The target is a pyridoxamine 5'-phosphate oxidase family protein from Propionibacteriales.

Target sequence, possibly a single domain: MARYGHLSELDVEECRHLLRGRTVGRVGWTSSSGPQILPVTYTLAGDAIVFRVRPGSRLGELAEATEVSFQVDDLDDETRTGWSVLVTGRSGPWTGAVGEEPQPWAPGERPLVIGIEPDVITGRSVAAD

Starting nanobody, numbered sequentially rather than by an antibody scheme: QVQLQESGGGLVQAGGSLRLSCAASGSIIGISDTGWYRQAPGKEREFVATIFAGGGKIYADSVKGRFTISRDNAKNTVYLQMNSLKPEDTAVYYCAVRQQLPGDPFATKRYWGQGTQVTVSS

Predicted structure:
Amino acid sequence: MARYGHLSELDVEECRHLLRGRTVGRVGWTSSSGPQILPVTYTLAGDAIVFRVRPGSRLGELAEATEVSFQVDDLDDETRTGWSVLVTGRSGPWTGAVGEEPQPWAPGERPLVIGIEPDVITGRSVAAD
Amino acid sequence: QVQLQESGGGLVQAGGSLRLSCAASGSIIGISDTGWYRQAPGKEREFVATIFAGGGKIYADSVKGRFTISRDNAKNTVYLQMNSLKPEDTAVYYCAVRQQLPGDPFATKRYWGQGTQVTVSS
């Protein structure tokens, strides 16, 4: 029938379920050197999005409180289905508990942990009719 | 590798209900999502519903409110509860999984079941 997908709005609880099912997202922010978008491997601690960075890296600047966007998707070209979740919020150092996650890649290192506290969570799904 | 067995199809009157099952066996580690798709004669296969590993669900607009996807992790089985069936729902229904390839968390492969016929008479 239709060759085009239909966008559906996802409620916040569905967005949270989708975030739990993925491990990689993209964080975007405005840096002094211009706009940045970089991938991170993340986990969730309650509602917060948590990921580890090297302190001297570009991502390390998110230890300073910064307005950020965080986006996760799963877009399937074969079936022309998918979803996207966008979180807007504020970054900073994370000192709380972190659930199960992979061990840091560098032995003996104490990688900087960044958390994003969500302000707004929105999401869309697409499915072809 | 992973093997899928669909069941629960059949003939039903319009307005009726059916529950499809997709039992997964064999190599089931790393399944990221399980979905239902359908294909009517002479048409392209279309998406019906998917449940993701974290419990997230998406549905085609044509089935929202009438179909419910769910999962029983103890049985490695995904269900599609189809209510308020219409003649337009007549199709072969396939389940499919996407599974992470070993050693690469960003690569997946899709595996399909054999399909089960659903026929809704008016």

All structures and binding outcomes here were computed, and none came from experiment.

## Design 1: G56->L

The CDR2 substitution G56->L gave a predicted gain. Glycine had only grazed the target's helix at E14, H17 and L18, whereas leucine lay against L18 and the strand residue W83, probably covering hydrophobic surface that glycine could not reach. The pose also shifted: the binder's F52 left target L18 for D74 and G82, and its K57 lost a backbone hydrogen bond to target E14. This design became the baseline, the running best on which later substitutions were made.

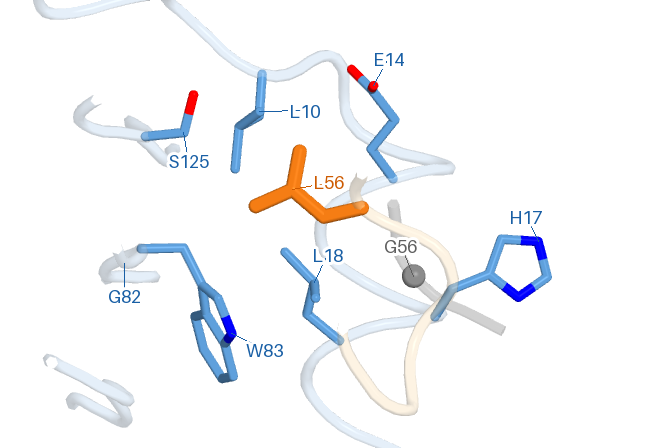
G56->L near target L18 and W83, with the old side chain in gray, the new one in orange and target residues in blue. In every panel, a dashed line is a polar contact in that particular model; the text counts only contacts that most of the models share.

## Design 2: F52->I and L101->I

Combining F52->I in CDR2 with L101->I in CDR3 was predicted to be very harmful. F52 had rested against target D74, G82 and W83, while L101 had no consistent partner, and the variant could not be placed reliably on the target. Trading a broad ring for a branched side chain at a contact position was the likelier cause, although neither substitution was tried alone.

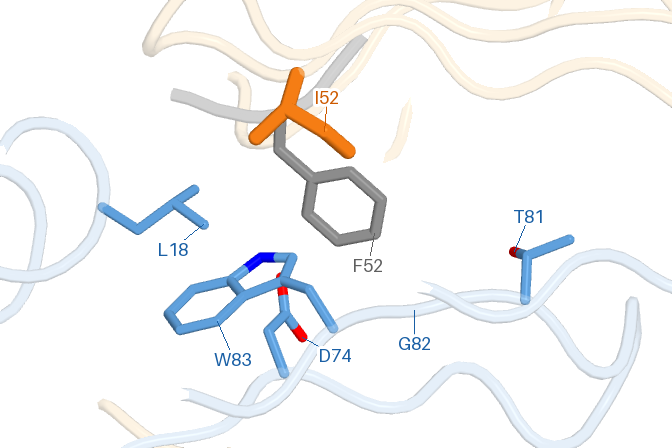
F52->I beside target D74, G82 and W83.

## Design 3: G54->E and F106->S

The calculation favored G54->E in CDR2 together with F106->S in CDR3. Where glycine had skimmed target H17 and L18, glutamate extended along H17, L18, G21 and R22 and formed a salt bridge with R22. Serine gave up the phenylalanine's contacts with target V24, R26 and P39 and only brushed target W105.

The added reach and charge pairing at position 54 offered a plausible explanation, but the shares of the two substitutions could not be separated. Both joined L56 in the baseline.

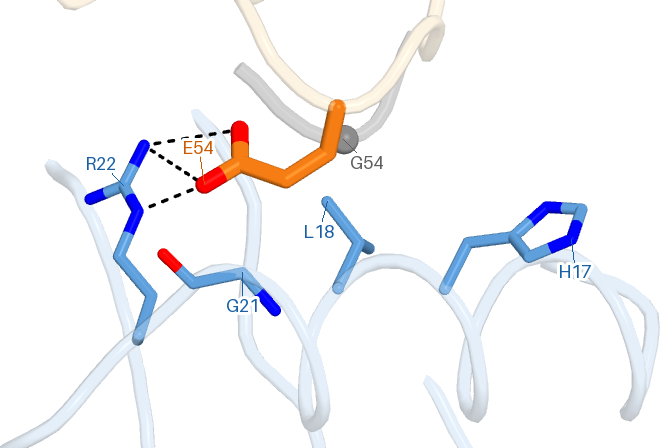
G54->E with target H17, L18, G21 and R22.

## Design 4: F52->G

F52->G on its own produced a large predicted loss. The CDR2 ring had contacted target D74 and W83, and without it no dependable binding arrangement emerged. Glycine presumably left a gap beside W83 and may also have loosened the loop.

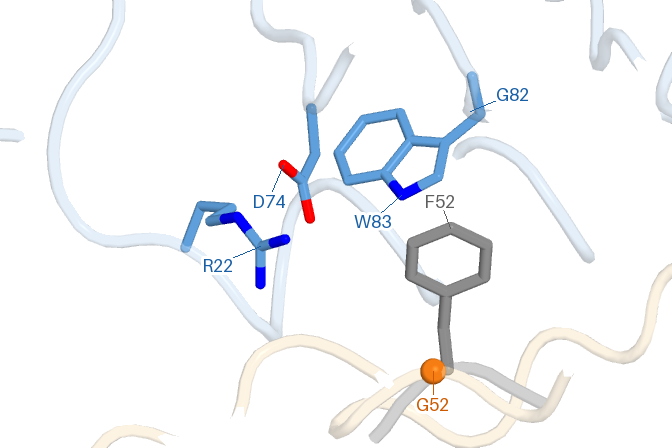
F52->G near target R22, D74, G82 and W83.

## Design 5: S106->K and R110->I

Two CDR3 substitutions, S106->K and R110->I, were predicted to diminish binding sharply. S106 had been marginal, just reaching target W105, but R110 had formed salt bridges with target D76 and E78. The variant's placement was uncertain. Isoleucine cannot pair with carboxylates, which made position 110 the main suspect without clearing the new lysine.

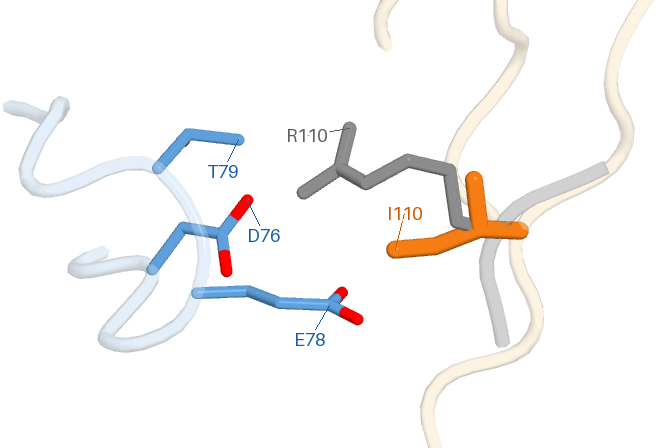
R110->I near target D76, E78 and T79, with the variant overlaid on the earlier design's pose.

## Design 6: L56->P

For L56->P in CDR2, the predicted effect was strongly negative. Leucine had spanned target L18 and W83, and the proline variant yielded no trustworthy complex. Proline is also nonpolar, but its ring folds back onto the backbone, so it probably lacked the reach and may have distorted the loop.

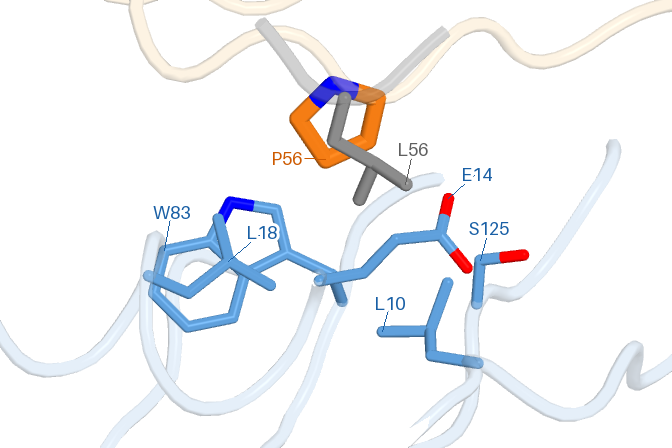
L56->P near target L10, L18 and W83.

## Design 7: I58->T and P105->W

I58->T in CDR2 with P105->W in CDR3 was heavily disfavored by the calculation. I58 had lain across the target's strand residues G82, S125 and A127, and the binder's P105 had touched the target's W105. The model found no convincing position for the variant. The smaller, more polar threonine may have covered the strands poorly, or the tryptophan may have been too bulky, and this pairing could not distinguish the two.

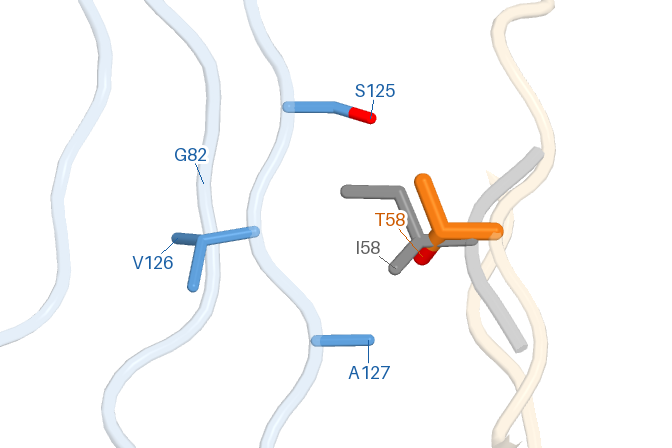
I58->T beside target G82, S125, V126 and A127.

## Design 8: P105->W

P105->W alone gave a predicted loss. The new CDR3 tryptophan kept the contact with target W105 and added V24 and P39. Elsewhere, however, the binder's E54 lost contact with target H17, its D61 with target D129, and its K64 lost a hydrogen bond to target H6.

The larger ring may have gained local contact at the expense of the overall fit. Because this loss was milder than that of design 7, I58->T had probably added harm there.

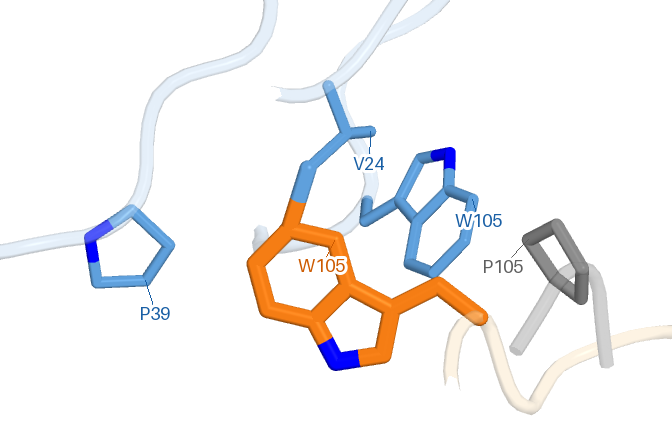
P105->W on the binder with target V24, P39 and W105.

## Design 9: F52->H and P105->I

The pair F52->H and P105->I, in CDR2 and CDR3 respectively, was predicted to be highly harmful. The original residues had met target D74 and W83 from position 52 and target W105 from position 105, and no reliable pose remained after the exchange. Histidine has a smaller, more polar ring than phenylalanine, and isoleucine lacks proline's backbone constraint. Either could have been responsible.

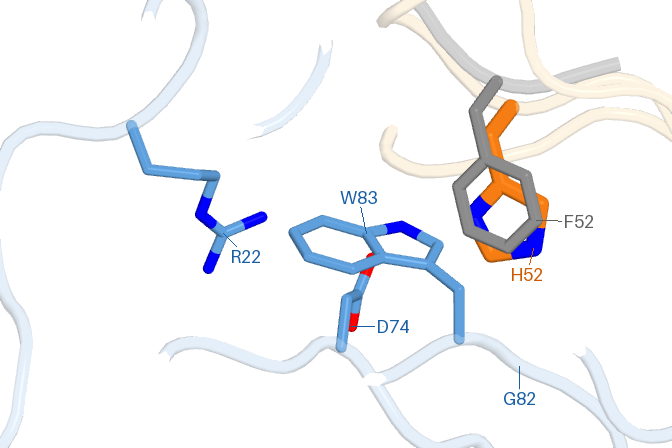
F52->H near target R22, D74, G82 and W83.

## Design 10: F52->K

The calculation strongly disfavored F52->K. Lysine kept the CDR2 contact with target W83 and made a salt bridge with D74, which phenylalanine had simply touched. However, the binder's E54 lost its close packing with target H17, G21 and R22 and came near the like charge of D74. A new salt bridge apparently could not replace the ring, which may have helped seat the rest of CDR2 against the helix.

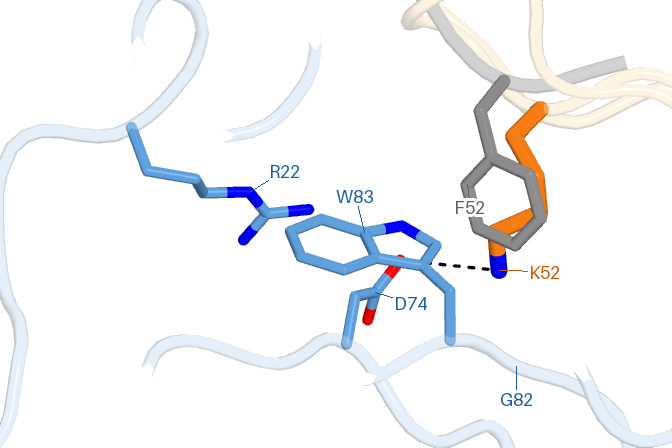
F52->K with target R22, D74, G82 and W83.

## Design 11: Y59->F and R98->Y

A large predicted loss followed Y59->F in CDR2 combined with R98->Y in CDR3. Y59 had made only glancing contact with target H6 and A127, whereas R98 had formed salt bridges with target D74 and D76. The variant had no well-defined placement. Removing the positive charge from this acidic patch seemed more consequential than removing a peripheral hydroxyl, though the two were not tested separately.

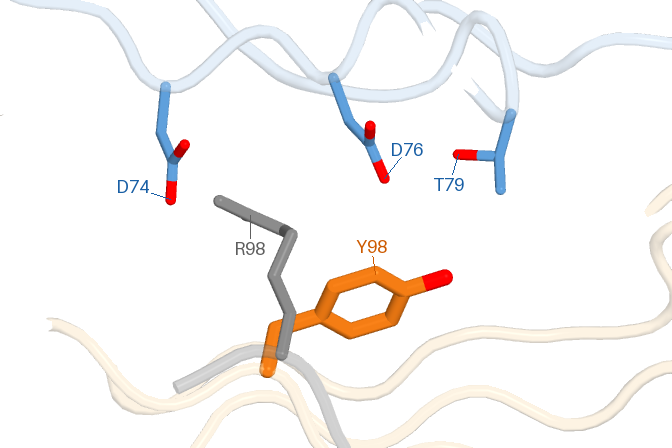
R98->Y near target D74, D76 and T79, with the variant overlaid on the earlier design's pose.

## Design 12: F52->L

F52->L was predicted to diminish binding greatly. In place of the ring's contacts with target D74 and W83, leucine only grazed L18 and W83. Its CDR2 neighbors also slipped, E54 losing packing with target R22 and I58 with target G82. Hydrophobicity alone therefore seemed insufficient at position 52, where the size and flat shape of the ring probably mattered.

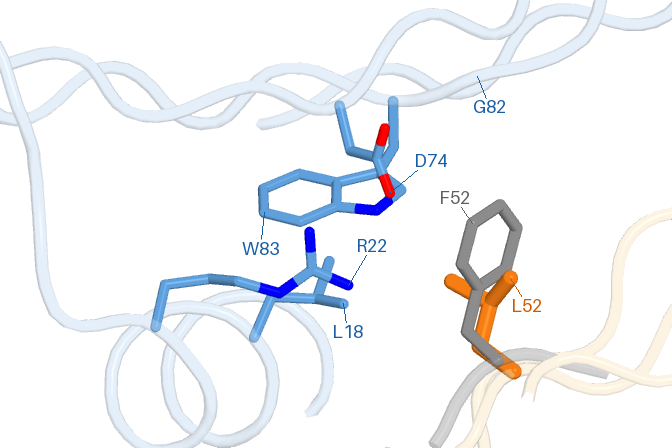
F52->L near target L18, D74 and W83.

## Design 13: L56->D

With L56->D in CDR2, the predicted effect was severely negative. Leucine had covered target L18 and W83, and the aspartate variant could not be positioned with confidence. A short, charged side chain is costly to bury against such residues, and nearby target E14 may have repelled it. Together with the glycine and proline results, this suggested a need for both nonpolar character and reach.

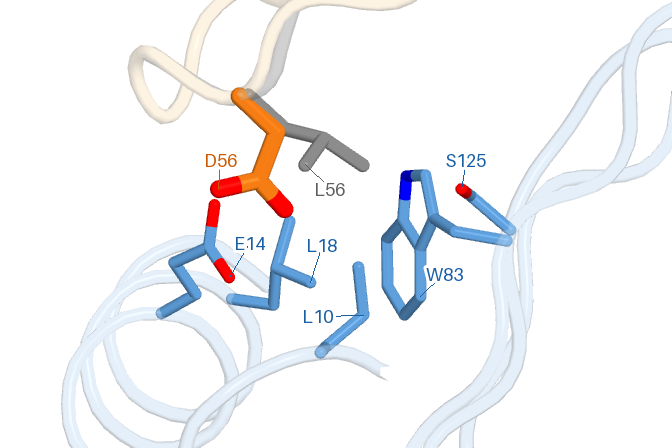
L56->D near target E14, L18 and W83, with the variant overlaid on the earlier design's pose.

## Design 14: R110->K

The CDR3 substitution R110->K brought a large predicted loss. Lysine retained the salt bridges with target D76 and E78. Elsewhere, the binder's E54 lost packing with target R22 and its K64 a hydrogen bond to target H6, while its I31, S62 and P105 gained contacts.

These mixed changes did not explain the size of the loss. Arginine's broad guanidinium group may have engaged the carboxylates with better geometry than lysine's single amine.

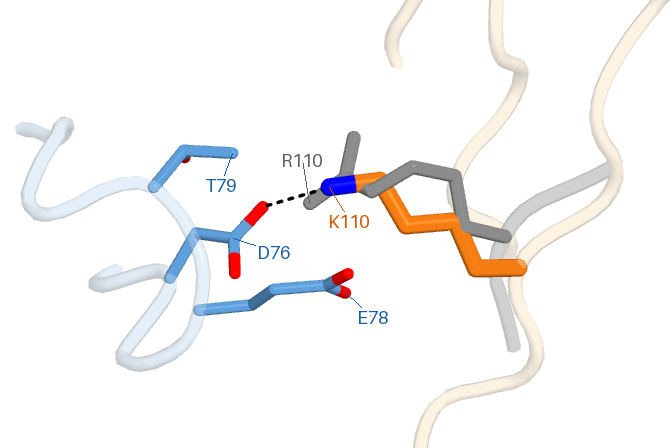
R110->K with target D76, E78 and T79.

## Design 15: R110->Y

R110->Y in CDR3 was predicted to be very harmful. Arginine had paired with target D76 and E78, and the tyrosine variant gave no credible pose. Tyrosine offers bulk and a hydrogen bond donor but no positive charge. Since lysine had also fared badly, the site appeared to depend on arginine's shape as well as its charge.

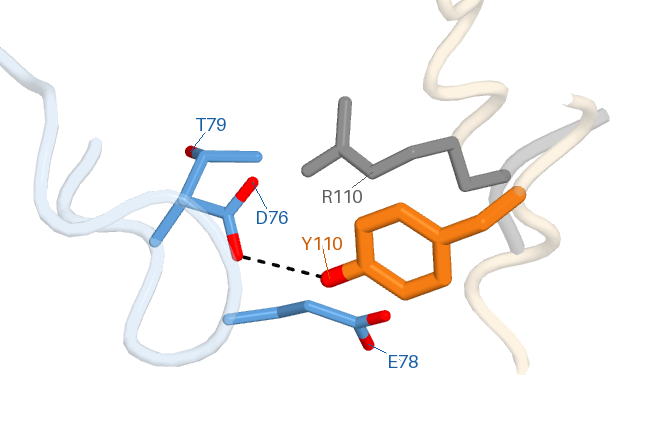
R110->Y near target D76, E78 and T79.

## Design 16: R98->K and R110->K

Making both R98->K and R110->K in CDR3 was strongly disfavored by the calculation. The arginines had engaged target D74, D76 and E78, and although the lysines preserved the charge, the complex could no longer be modelled reliably. R110->K alone had been a large predicted loss but had still yielded a pose, so R98->K may have compounded the damage.

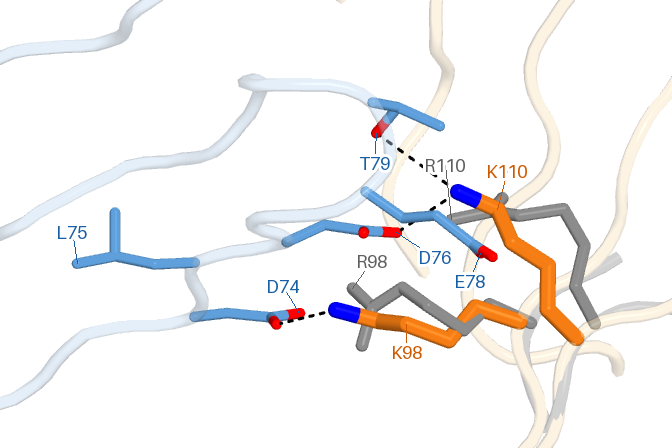
R98->K and R110->K near target D74, D76 and E78.

## Design 17: F52->Y

F52->Y in CDR2 was predicted to boost binding. Tyrosine kept the contact with target W83 but not the one with D74. The binder's E54 lost packing with target R22 while retaining the salt bridge, and its K64 lost the hydrogen bond to target H6.

No new contact accounted for the gain. Tyrosine preserved the six-membered ring missing from every other replacement here, and its hydroxyl may have suited the polar surroundings. This design became the baseline.

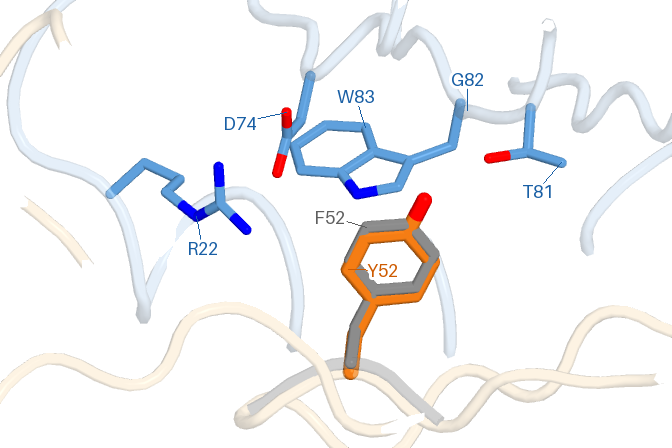
F52->Y with target R22, D74, G82 and W83.

## What the target wants

Design 17 was the best overall. It carried F52->Y, G54->E, G56->L and F106->S, had a confidently modelled interface, and showed a large predicted gain over the starting nanobody.

Final sequence: QVQLQESGGGLVQAGGSLRLSCAASGSIIGISDTGWYRQAPGKEREFVATIYAEGLKIYADSVKGRFTISRDNAKNTVYLQMNSLKPEDTAVYYCAVRQQLPGDPSATKRYWGQGTQVTVSS

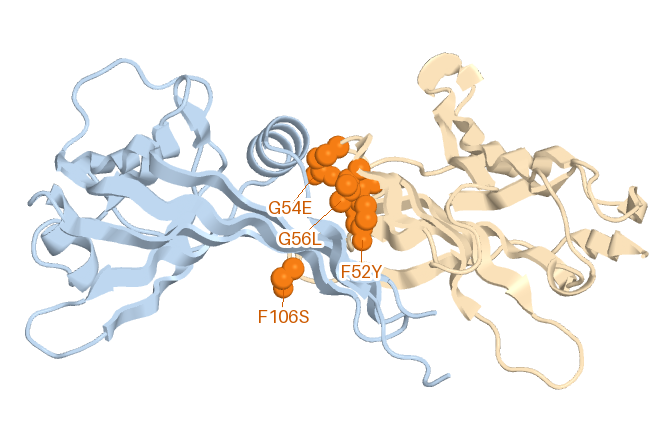
The final complex, with the target in pale blue, the binder in pale orange and side chains that differ from the start as orange spheres.

In CDR2, the predictions favored a large aromatic side chain at position 52 against target W83, with tyrosine ahead of phenylalanine, and leucine at 56 against target L10, L18 and W83. They also supported glutamate at 54, lying along the helix and pairing with target R22, although it was introduced only alongside F106->S. Isoleucine at 58, over target G82, S125 and A127, appeared worth keeping on less direct evidence.

In CDR3, the predictions favored arginines at 98 and 110 facing the target's acidic D74, D76 and E78, with the clearest evidence at 110. Framework residues completed the interface but were never varied: Y37 and F47 met target T79, T81 and A127, while D61, S62 and K64 hydrogen-bonded to target H6, D129 and S8, respectively.

The substitutions to avoid, according to the calculation, were glycine, leucine or lysine at 52, proline or aspartate at 56, tryptophan at the binder's position 105, and even lysine in place of R110. Added contacts or conserved charge did not ensure a predicted gain, and the favored designs kept the ring at 52 and both arginines while filling out CDR2 against the target's helix and W83.